Q: What surface does the binder cover on this target, a response regulator from Xanthomonas campestris?

The target is: MRFSQQYGDALLSVFRNQHFGLSMPVASEPLVLVVEDDPDTLEFAASLLLSSGFNVVTAHDGDVASECLAANLEIAGIFTDLQMPSARSGYDLIIEARSNGSTIPAILTSGTSNPPRALPAHTTFMPKPYRPQDLIAQLRSVLRASEKETPAPQQC

The starting minibinder, 86 residues long, is: DNYSKSELIRLIKEVIKELTPLIEAIEEEGFDPKILRLLKFFVRRLKKLLDELESGKSVNEEQVARFLKQAYFTFPYVMEKLKENQ

Backbone model:
Amino acid sequence: MRFSQQYGDALLSVFRNQHFGLSMPVASEPLVLVVEDDPDTLEFAASLLLSSGFNVVTAHDGDVASECLAANLEIAGIFTDLQMPSARSGYDLIIEARSNGSTIPAILTSGTSNPPRALPAHTTFMPKPYRPQDLIAQLRSVLRASEKETPAPQQC
Amino acid sequence: DNYSKSELIRLIKEVIKELTPLIEAIEEEGFDPKILRLLKFFVRRLKKLLDELESGKSVNEEQVARFLKQAYFTFPYVMEKLKENQ
């Protein structure tokens, strides 16, 4: 295990050295579908994106996520776990969306170090654990690129 | 370089002890509940891990390492967001 005492001490020092206050929020962000079958991981991802100004809709498996995509034309991006063994995988979810003409940008995430060899169109990869700033930046980047292209209709 | 079980328990207790008054202060100031939710998530998960360690159950070392590393990545982001509102 690589989790050394240094990481534990660094965690503690972050809290002890910080000072805080509240002044100015800005929040007008696209709607992101977050797909995770572990409830704690789903809560973390949703909370993180909400804290960054994104609007969020959640799905606890790939089949619920497929229904969300079919029913909600305002979804601008997908952040999904790659493997969800009890239901449709994140990979298959995106493949299905592409077969229906969707160009909604997607980020696949996984606790394994290896991304799929072939990512679906408009899809990037984010390994777990991830730095919040990297995920937020990657989401904003792919959403901005999608705005410059004519989005495919999300009609079922 | 690695924590013993008793050292990890002590660290987790100290982190929870530091987080609790911070959460209370943020709640009292009427802070954006989205940041508060992230902090509460970590307190809840740290308490769960503490319960598992104190009960004598074996813990999945890979999962613990991943959680602590995710926390290590996330806490500076939270503090930066809190600082931006000063």

A: The binder's second and third helices cover a hydrophobic patch around target Phe44, Leu48, Pro129 and Pro132, edged by acidic Asp40 and Glu43. Its first helix and parts of the third meet the target's N-terminal stretch. All structures and binding outcomes here are computed predictions, with nothing measured in a lab.

Q: Binder Ala25 grazes target Phe20, and Glu29 has no steady partner. Binder Phe41 rests on target Asp40, Glu43 and Phe44, while Gln70 meets target Phe44 and Pro129 and hydrogen-bonds to the Tyr130 backbone. Is p.Ala25Met/p.Glu29Arg/p.Phe41Leu/p.Gln70His predicted to bind more strongly than the start, or more weakly?

A: More weakly, so the start remains the working design. No reliable pose emerges. Losing the phenyl ring or the glutamine's hydrogen bond could matter, but the changes cannot be separated.

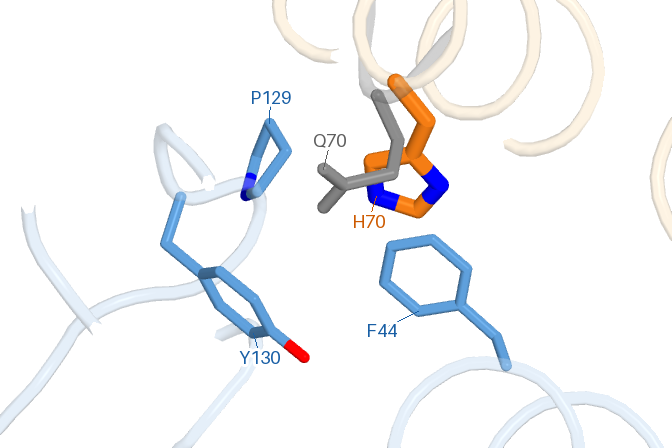
Binder p.Gln70His, with the old side chain gray, the new one orange, and target Phe44, Pro129 and Tyr130 blue. In every panel, a dashed line is a polar contact in that particular model; only those that persist from model to model count as bonds in the text.

Q: Lys34, in binder helix 2, lies against target Leu50 and Ser51. Is p.Lys34Gln bad news for binding?

A: No, good news: predicted binding rises, and the change is kept. Gln34 has the same partners, so a neutral amide may suit this uncharged spot better than lysine.

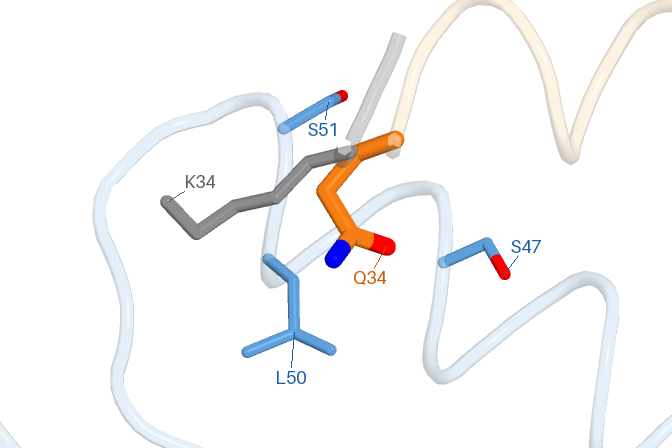
Binder p.Lys34Gln beside target Ser47, Leu50 and Ser51.

Q: Binder Gln34 and Gln70 retain their contacts, Phe41 meets target Asp40 and Phe44, and binder Arg66 meets target Lys128 and Pro129. True or false: p.Gln34Thr/p.Phe41Val/p.Arg66Gln/p.Gln70Val is predicted to bind less well than the working design.

A: True, far less well, and it is dropped. The binder cannot be placed with confidence. Valine lacks both phenylalanine's reach and glutamine's hydrogen-bonding amide, which may contribute.

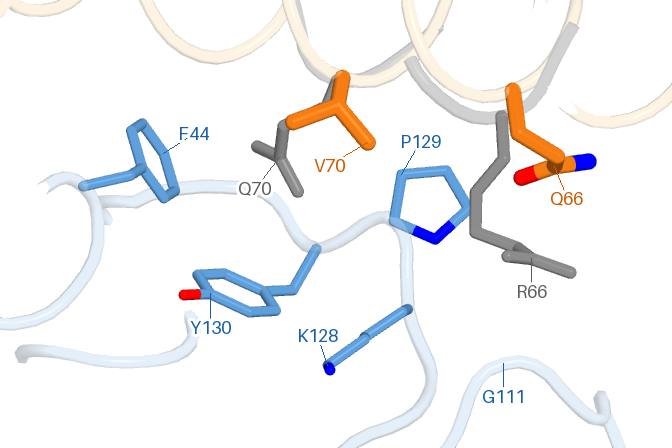
Binder p.Arg66Gln/p.Gln70Val with target Phe44, Lys128, Pro129 and Tyr130.

Q: Lys81, in binder helix 3, only brushes target Ser51. After p.Lys81Asn, does the binder attach better?

A: No, it is predicted to attach less well, so lysine stays. Asn81 has no lasting contact, perhaps because it is too short, although binder Tyr3 gains contacts near the target's N-terminus.

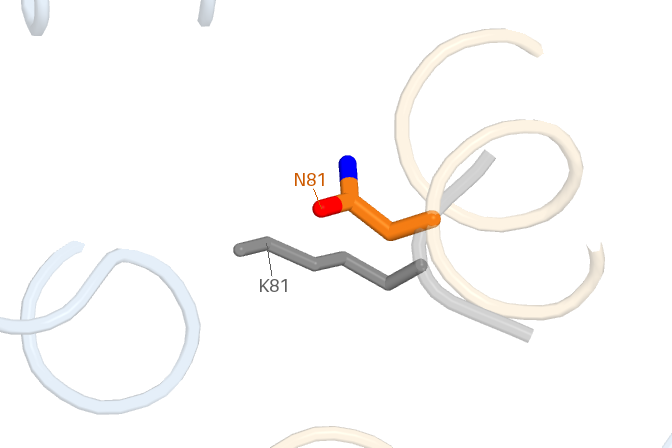
The binder change p.Lys81Asn.

Q: Glu24, in binder helix 1, has no steady target partner. Which describes p.Glu24Lys, a stronger binder or a weaker one?

A: Neither; predicted binding is about equal, and the working design stands. The pose shifts, but Lys24 also finds no partner, which probably explains why reversing the charge matters little.

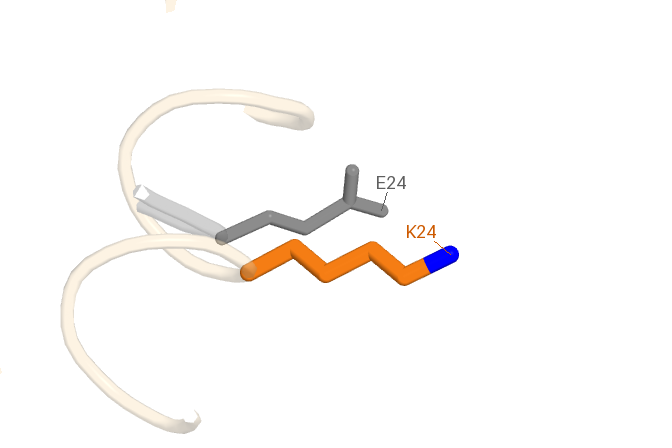
The binder change p.Glu24Lys.

Q: Binder Leu38 sits on target Phe44, Ser47 and Leu48, and binder Phe73 on target Pro129, Tyr130 and Arg131. Binder Tyr77 contacts target Leu48, Pro132, Gln133 and Ile136, hydrogen-bonding to Ser51 and Ser52. Is p.Leu38His/p.Phe73Ile/p.Tyr77Trp bad news?

A: Yes, predicted binding suffers greatly, and the design is discarded. With no trustworthy pose, the reasons are tentative: histidine brings polarity to a hydrophobic patch, and tryptophan adds bulk while losing tyrosine's hydroxyl.

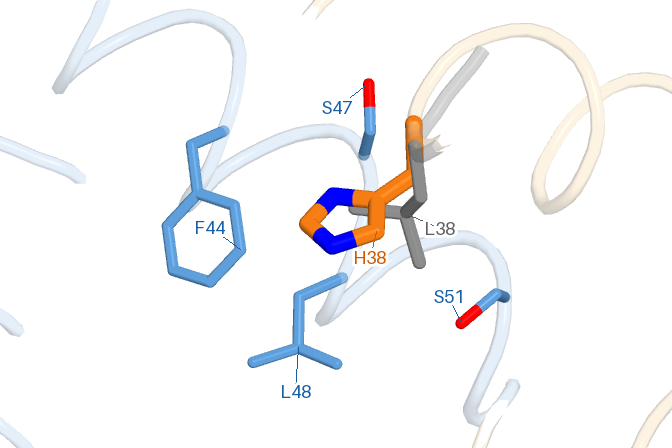
Binder p.Leu38His with target Phe44, Ser47, Leu48 and Ser51.

Q: Binder Ile35 grazes target Ser51, Gln63 has no steady partner, Lys69 meets target Pro129, and Phe73 covers that same loop. True or false: p.Ile35Leu/p.Gln63Lys/p.Lys69Glu/p.Phe73Leu weakens predicted binding.

A: False; it is predicted to bind better and becomes the working design. Leu35, Glu69 and Leu73 keep their predecessors' contacts, while Lys63 just reaches target Asp38. That charge pairing may help, as may new contacts elsewhere with target Phe3, Ser4 and Tyr7, but no change is isolated.

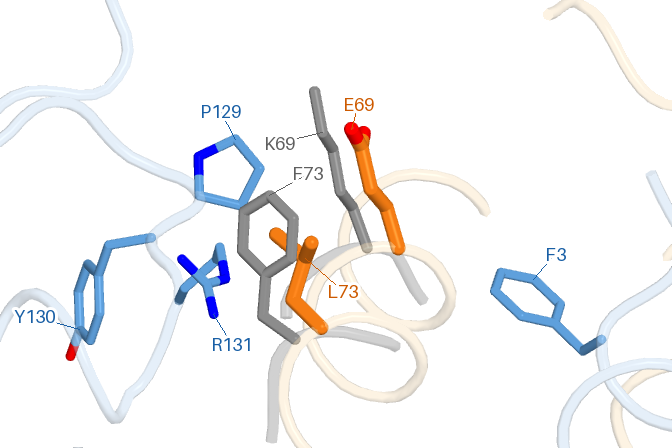
Binder p.Lys69Glu/p.Phe73Leu with target Phe3, Pro129, Tyr130 and Arg131.

Q: Along binder helix 3, Gln70 bonds to the target's Tyr130 backbone, while Thr74, Pro76 and Leu82 touch target Pro132, Tyr7 and Val14 respectively. Does p.Gln70His/p.Thr74Phe/p.Pro76Phe/p.Leu82Asn attach better?

A: No, it is predicted to attach far less well and is set aside. Its pose is uncertain. Phe74 might crowd the interface, and His70 appears in a second weaker design, though again alongside other changes.

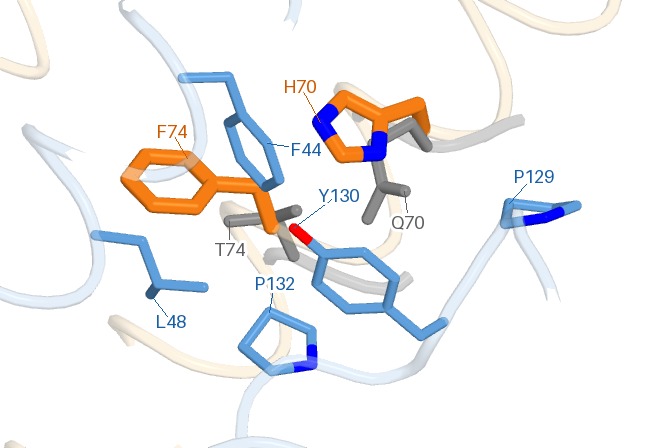
Binder p.Gln70His/p.Thr74Phe with target Phe44, Tyr130 and Pro132.

Q: In binder helix 1, Val15 touches target Phe3, Glu18 touches target Gly8, and Thr20 has no steady partner. Binder Arg66 grazes target Gly111. Is p.Val15Ile/p.Glu18Arg/p.Thr20Ile/p.Arg66Leu a stronger binder or a weaker one?

A: A stronger one in the prediction, and all four changes carry forward. In a shifted pose, the three helix 1 residues make no steady contact, while Leu66 lies on target Lys128 and Pro129. Nonpolar packing on that loop is a plausible contributor.

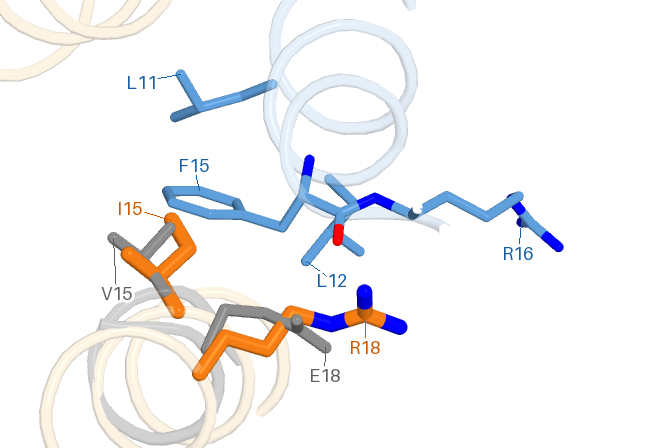
Binder p.Val15Ile/p.Glu18Arg with target Leu11, Leu12, Phe15 and Arg16.

Q: Binder Asp1 and Ile15 lack steady contacts, and Phe31, in a loop, touches target Ser23. Is p.Asp1Ser/p.Ile15Tyr/p.Phe31Ser bad news?

A: No, predicted binding rises, making this the working design. None of the new residues steadily touches the target, so their contacts do not explain it. The pose shifts and binder Tyr77 gains a hydrogen bond to the target's Ser51 backbone, suggesting an indirect effect.

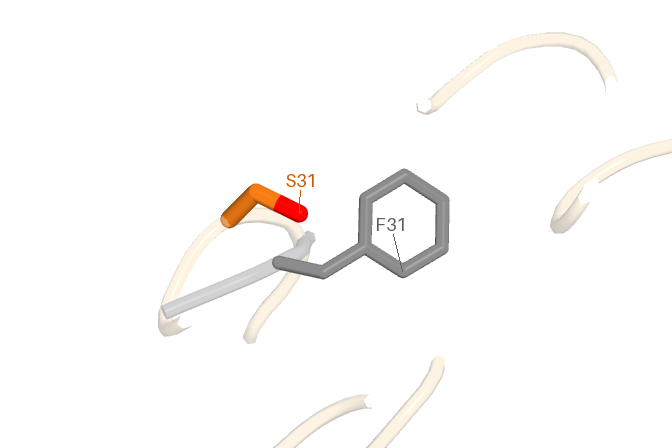
The binder change p.Phe31Ser.

Q: Binder Phe42 meets target Phe44, Leu73 covers the target's Pro129 loop, and Tyr77 and Lys81 both hydrogen-bond to target Ser51. True or false: p.Phe42Tyr/p.Leu73Thr/p.Tyr77Trp/p.Lys81Leu lowers predicted binding.

A: True, by a wide margin, so it is not kept. No dependable pose results. Leucine's side chain cannot hydrogen-bond and tryptophan has no hydroxyl, so the bonds to target Ser51 may be lost.

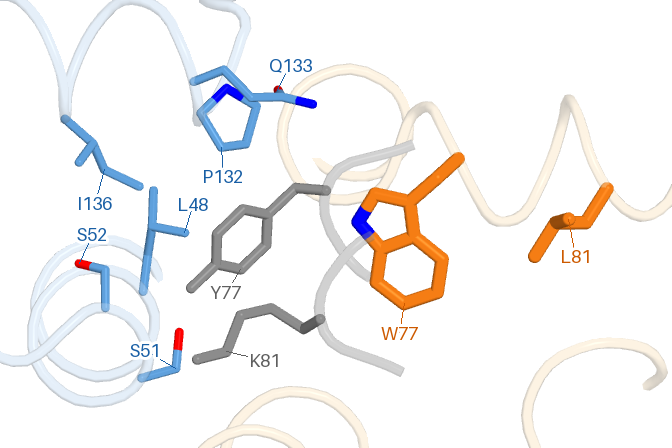
Binder p.Tyr77Trp/p.Lys81Leu with target Leu48, Ser51, Pro132 and Ile136.

Q: Binder Leu35 brushes target Ser51, Leu38 and Phe41 share target Phe44, and Tyr77 nestles against target Leu48, Pro132 and Ile136. After p.Leu35Phe/p.Leu38Met/p.Phe41Ala/p.Tyr77Asp, does the binder attach better?

A: No, predicted attachment is much poorer, and the working design stays. In a shifted pose, Phe35 meets target Phe15 and Met38 keeps leucine's partners, but Ala41 retains only target Glu43 and Asp77 moves to target Gln18. Salt bridges to target Asp38 and Asp40 disappear. Removing two aromatic rings from the patch probably contributes.

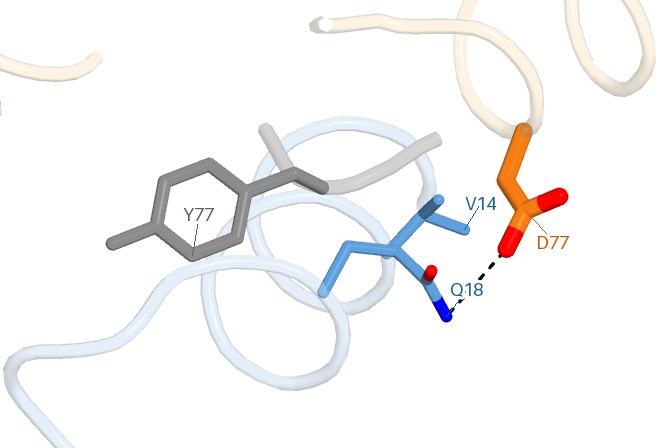
Binder p.Tyr77Asp with target Val14 and Gln18.

Q: Arg37, in binder helix 2, lightly touches target His19 and Ser47. Does p.Arg37Phe give a stronger binder or a weaker one?

A: A far weaker one by prediction, so arginine stays. Phe37 settles against target Ser47, but the pose shifts and binder Tyr77 loses its hydrogen bonds to target Ser51. Local packing seems to come at the expense of the fit elsewhere.

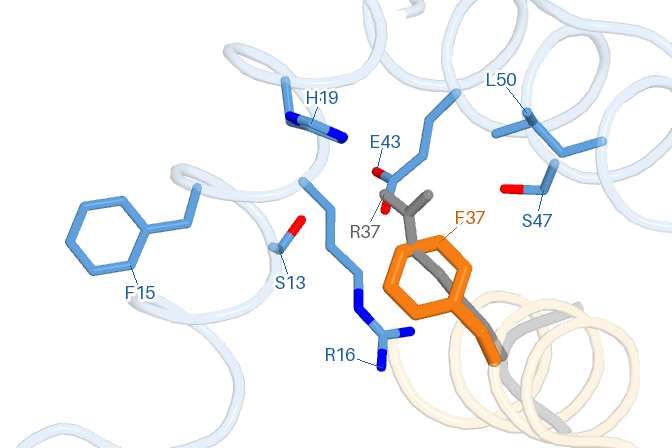
Binder p.Arg37Phe with target His19, Glu43, Ser47 and Leu50.

Q: Binder Arg37 has those light contacts, Leu38 covers target Phe44, Ser47 and Leu48, and binder Arg45 forms a salt bridge with target Asp40. Is p.Arg37Asn/p.Leu38Ile/p.Arg45Lys bad news?

A: Yes, predicted binding suffers, and the changes are dropped. Asn37 grazes target Glu43 and Ser47, Ile38 keeps leucine's partners, and Lys45 touches target Asp40 without bridging. The shifted pose also loses binder Lys63's bridge to target Asp38, so poorer charge pairing may be responsible.

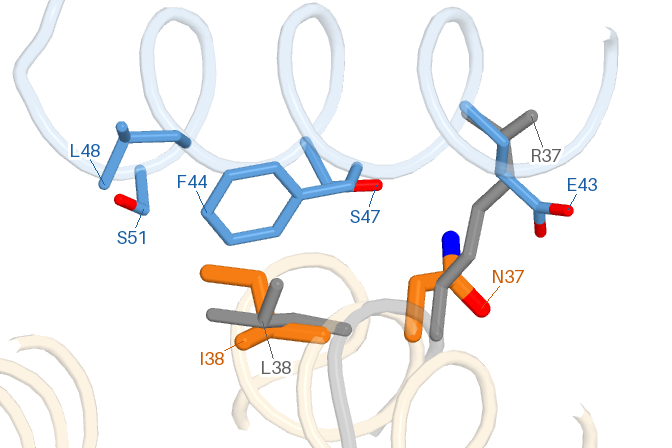
Binder p.Arg37Asn/p.Leu38Ile with target Glu43, Phe44, Ser47 and Leu48.

Q: Take binder Leu38 alone, on target Phe44, Ser47 and Leu48. True or false: p.Leu38Ala is predicted to bind less well.

A: True, far less well, so leucine stays. Ala38 merely brushes target Ser47, and binder Phe41 loses target Phe44. A methyl group probably cannot fill the space over this patch or support the neighboring contacts.

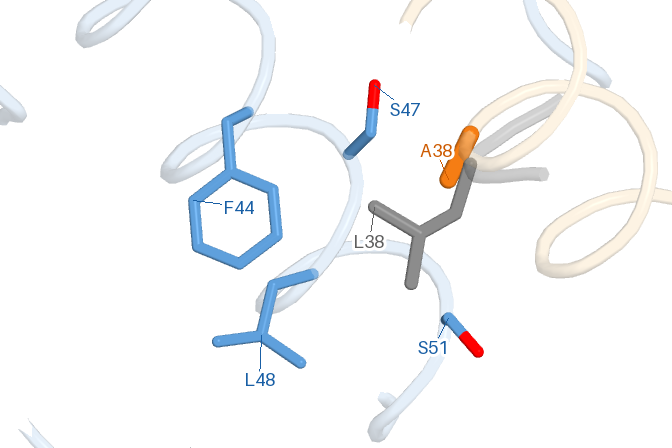
Binder p.Leu38Ala with target Phe44, Ser47, Leu48 and Ser51.

Q: Binder Gln34 meets target Leu50 and Ser51, binder Phe41 and Phe42 share target Phe44, and Pro76 grazes target Gln133. Does p.Gln34Glu/p.Phe41Lys/p.Phe42Tyr/p.Pro76Lys attach better?

A: No, it is predicted to attach much less well and is discarded. Glu34 only brushes target Ser47, and Lys76 has no steady partner. Lys41 and Tyr42 still meet target Phe44. Lys41 also bridges to target Glu43, but binder Arg44 and Lys63 lose their bridges as the pose shifts, which may outweigh the new pairing.

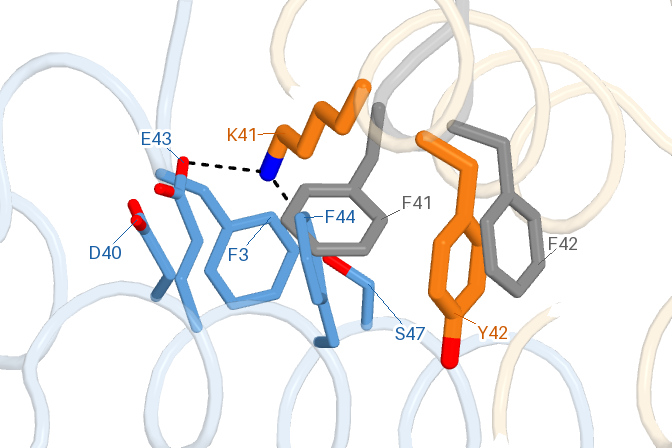
Binder p.Phe41Lys/p.Phe42Tyr with target Asp40, Glu43 and Phe44.

Q: Which design is best overall?

A: The one that accumulates p.Lys34Gln, p.Ile35Leu/p.Gln63Lys/p.Lys69Glu/p.Phe73Leu, p.Val15Ile/p.Glu18Arg/p.Thr20Ile/p.Arg66Leu and then p.Asp1Ser/p.Ile15Tyr/p.Phe31Ser. It is predicted to bind far better than the start, with a confidently modelled interface.

Its sequence is: SNYSKSELIRLIKEYIKRLIPLIEAIEEEGSDPQLLRLLKFFVRRLKKLLDELESGKSVNEEKVALFLEQAYLTFPYVMEKLKENQ

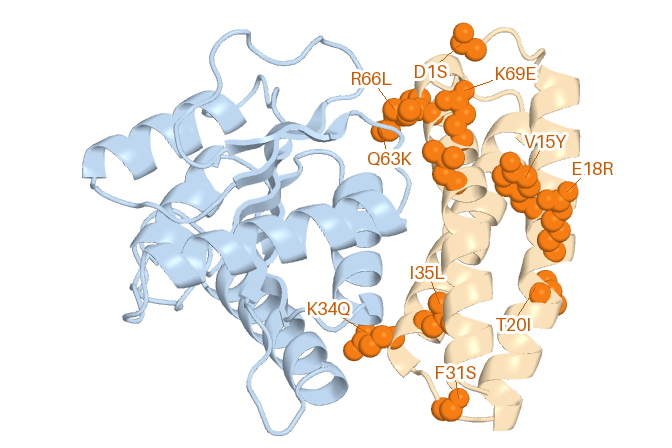
The final complex, with the target pale blue, the binder pale orange, and side chains that differ from the start as orange spheres.

Q: What does this target want from a binder?

A: The predictions favor an interface carried by binder helices 2 and 3. The patch around target Phe44 and Leu48 calls for sizeable hydrophobic side chains, most clearly binder Leu38 and probably Phe41 and Phe42. The target's Pro129 loop accepts binder Leu66 and Leu73, with Gln70 supplying an amide for the target's backbone.

Near target Ser51, they favor neutral Gln34 on the binder, the reach of Lys81, and Tyr77, which both packs and hydrogen-bonds. Along the acidic edge, binder Arg44, Arg45 and Lys63 pair with target Glu43, Asp40 and Asp38 respectively. Of these binder positions, only 34, 38 and 81 are tested singly; the rest are inferred from contacts and combined changes.

The predictions disfavor alanine at binder position 38, phenylalanine at 37 and asparagine at 81, and, less certainly, replacing Phe41, Gln70 or Tyr77.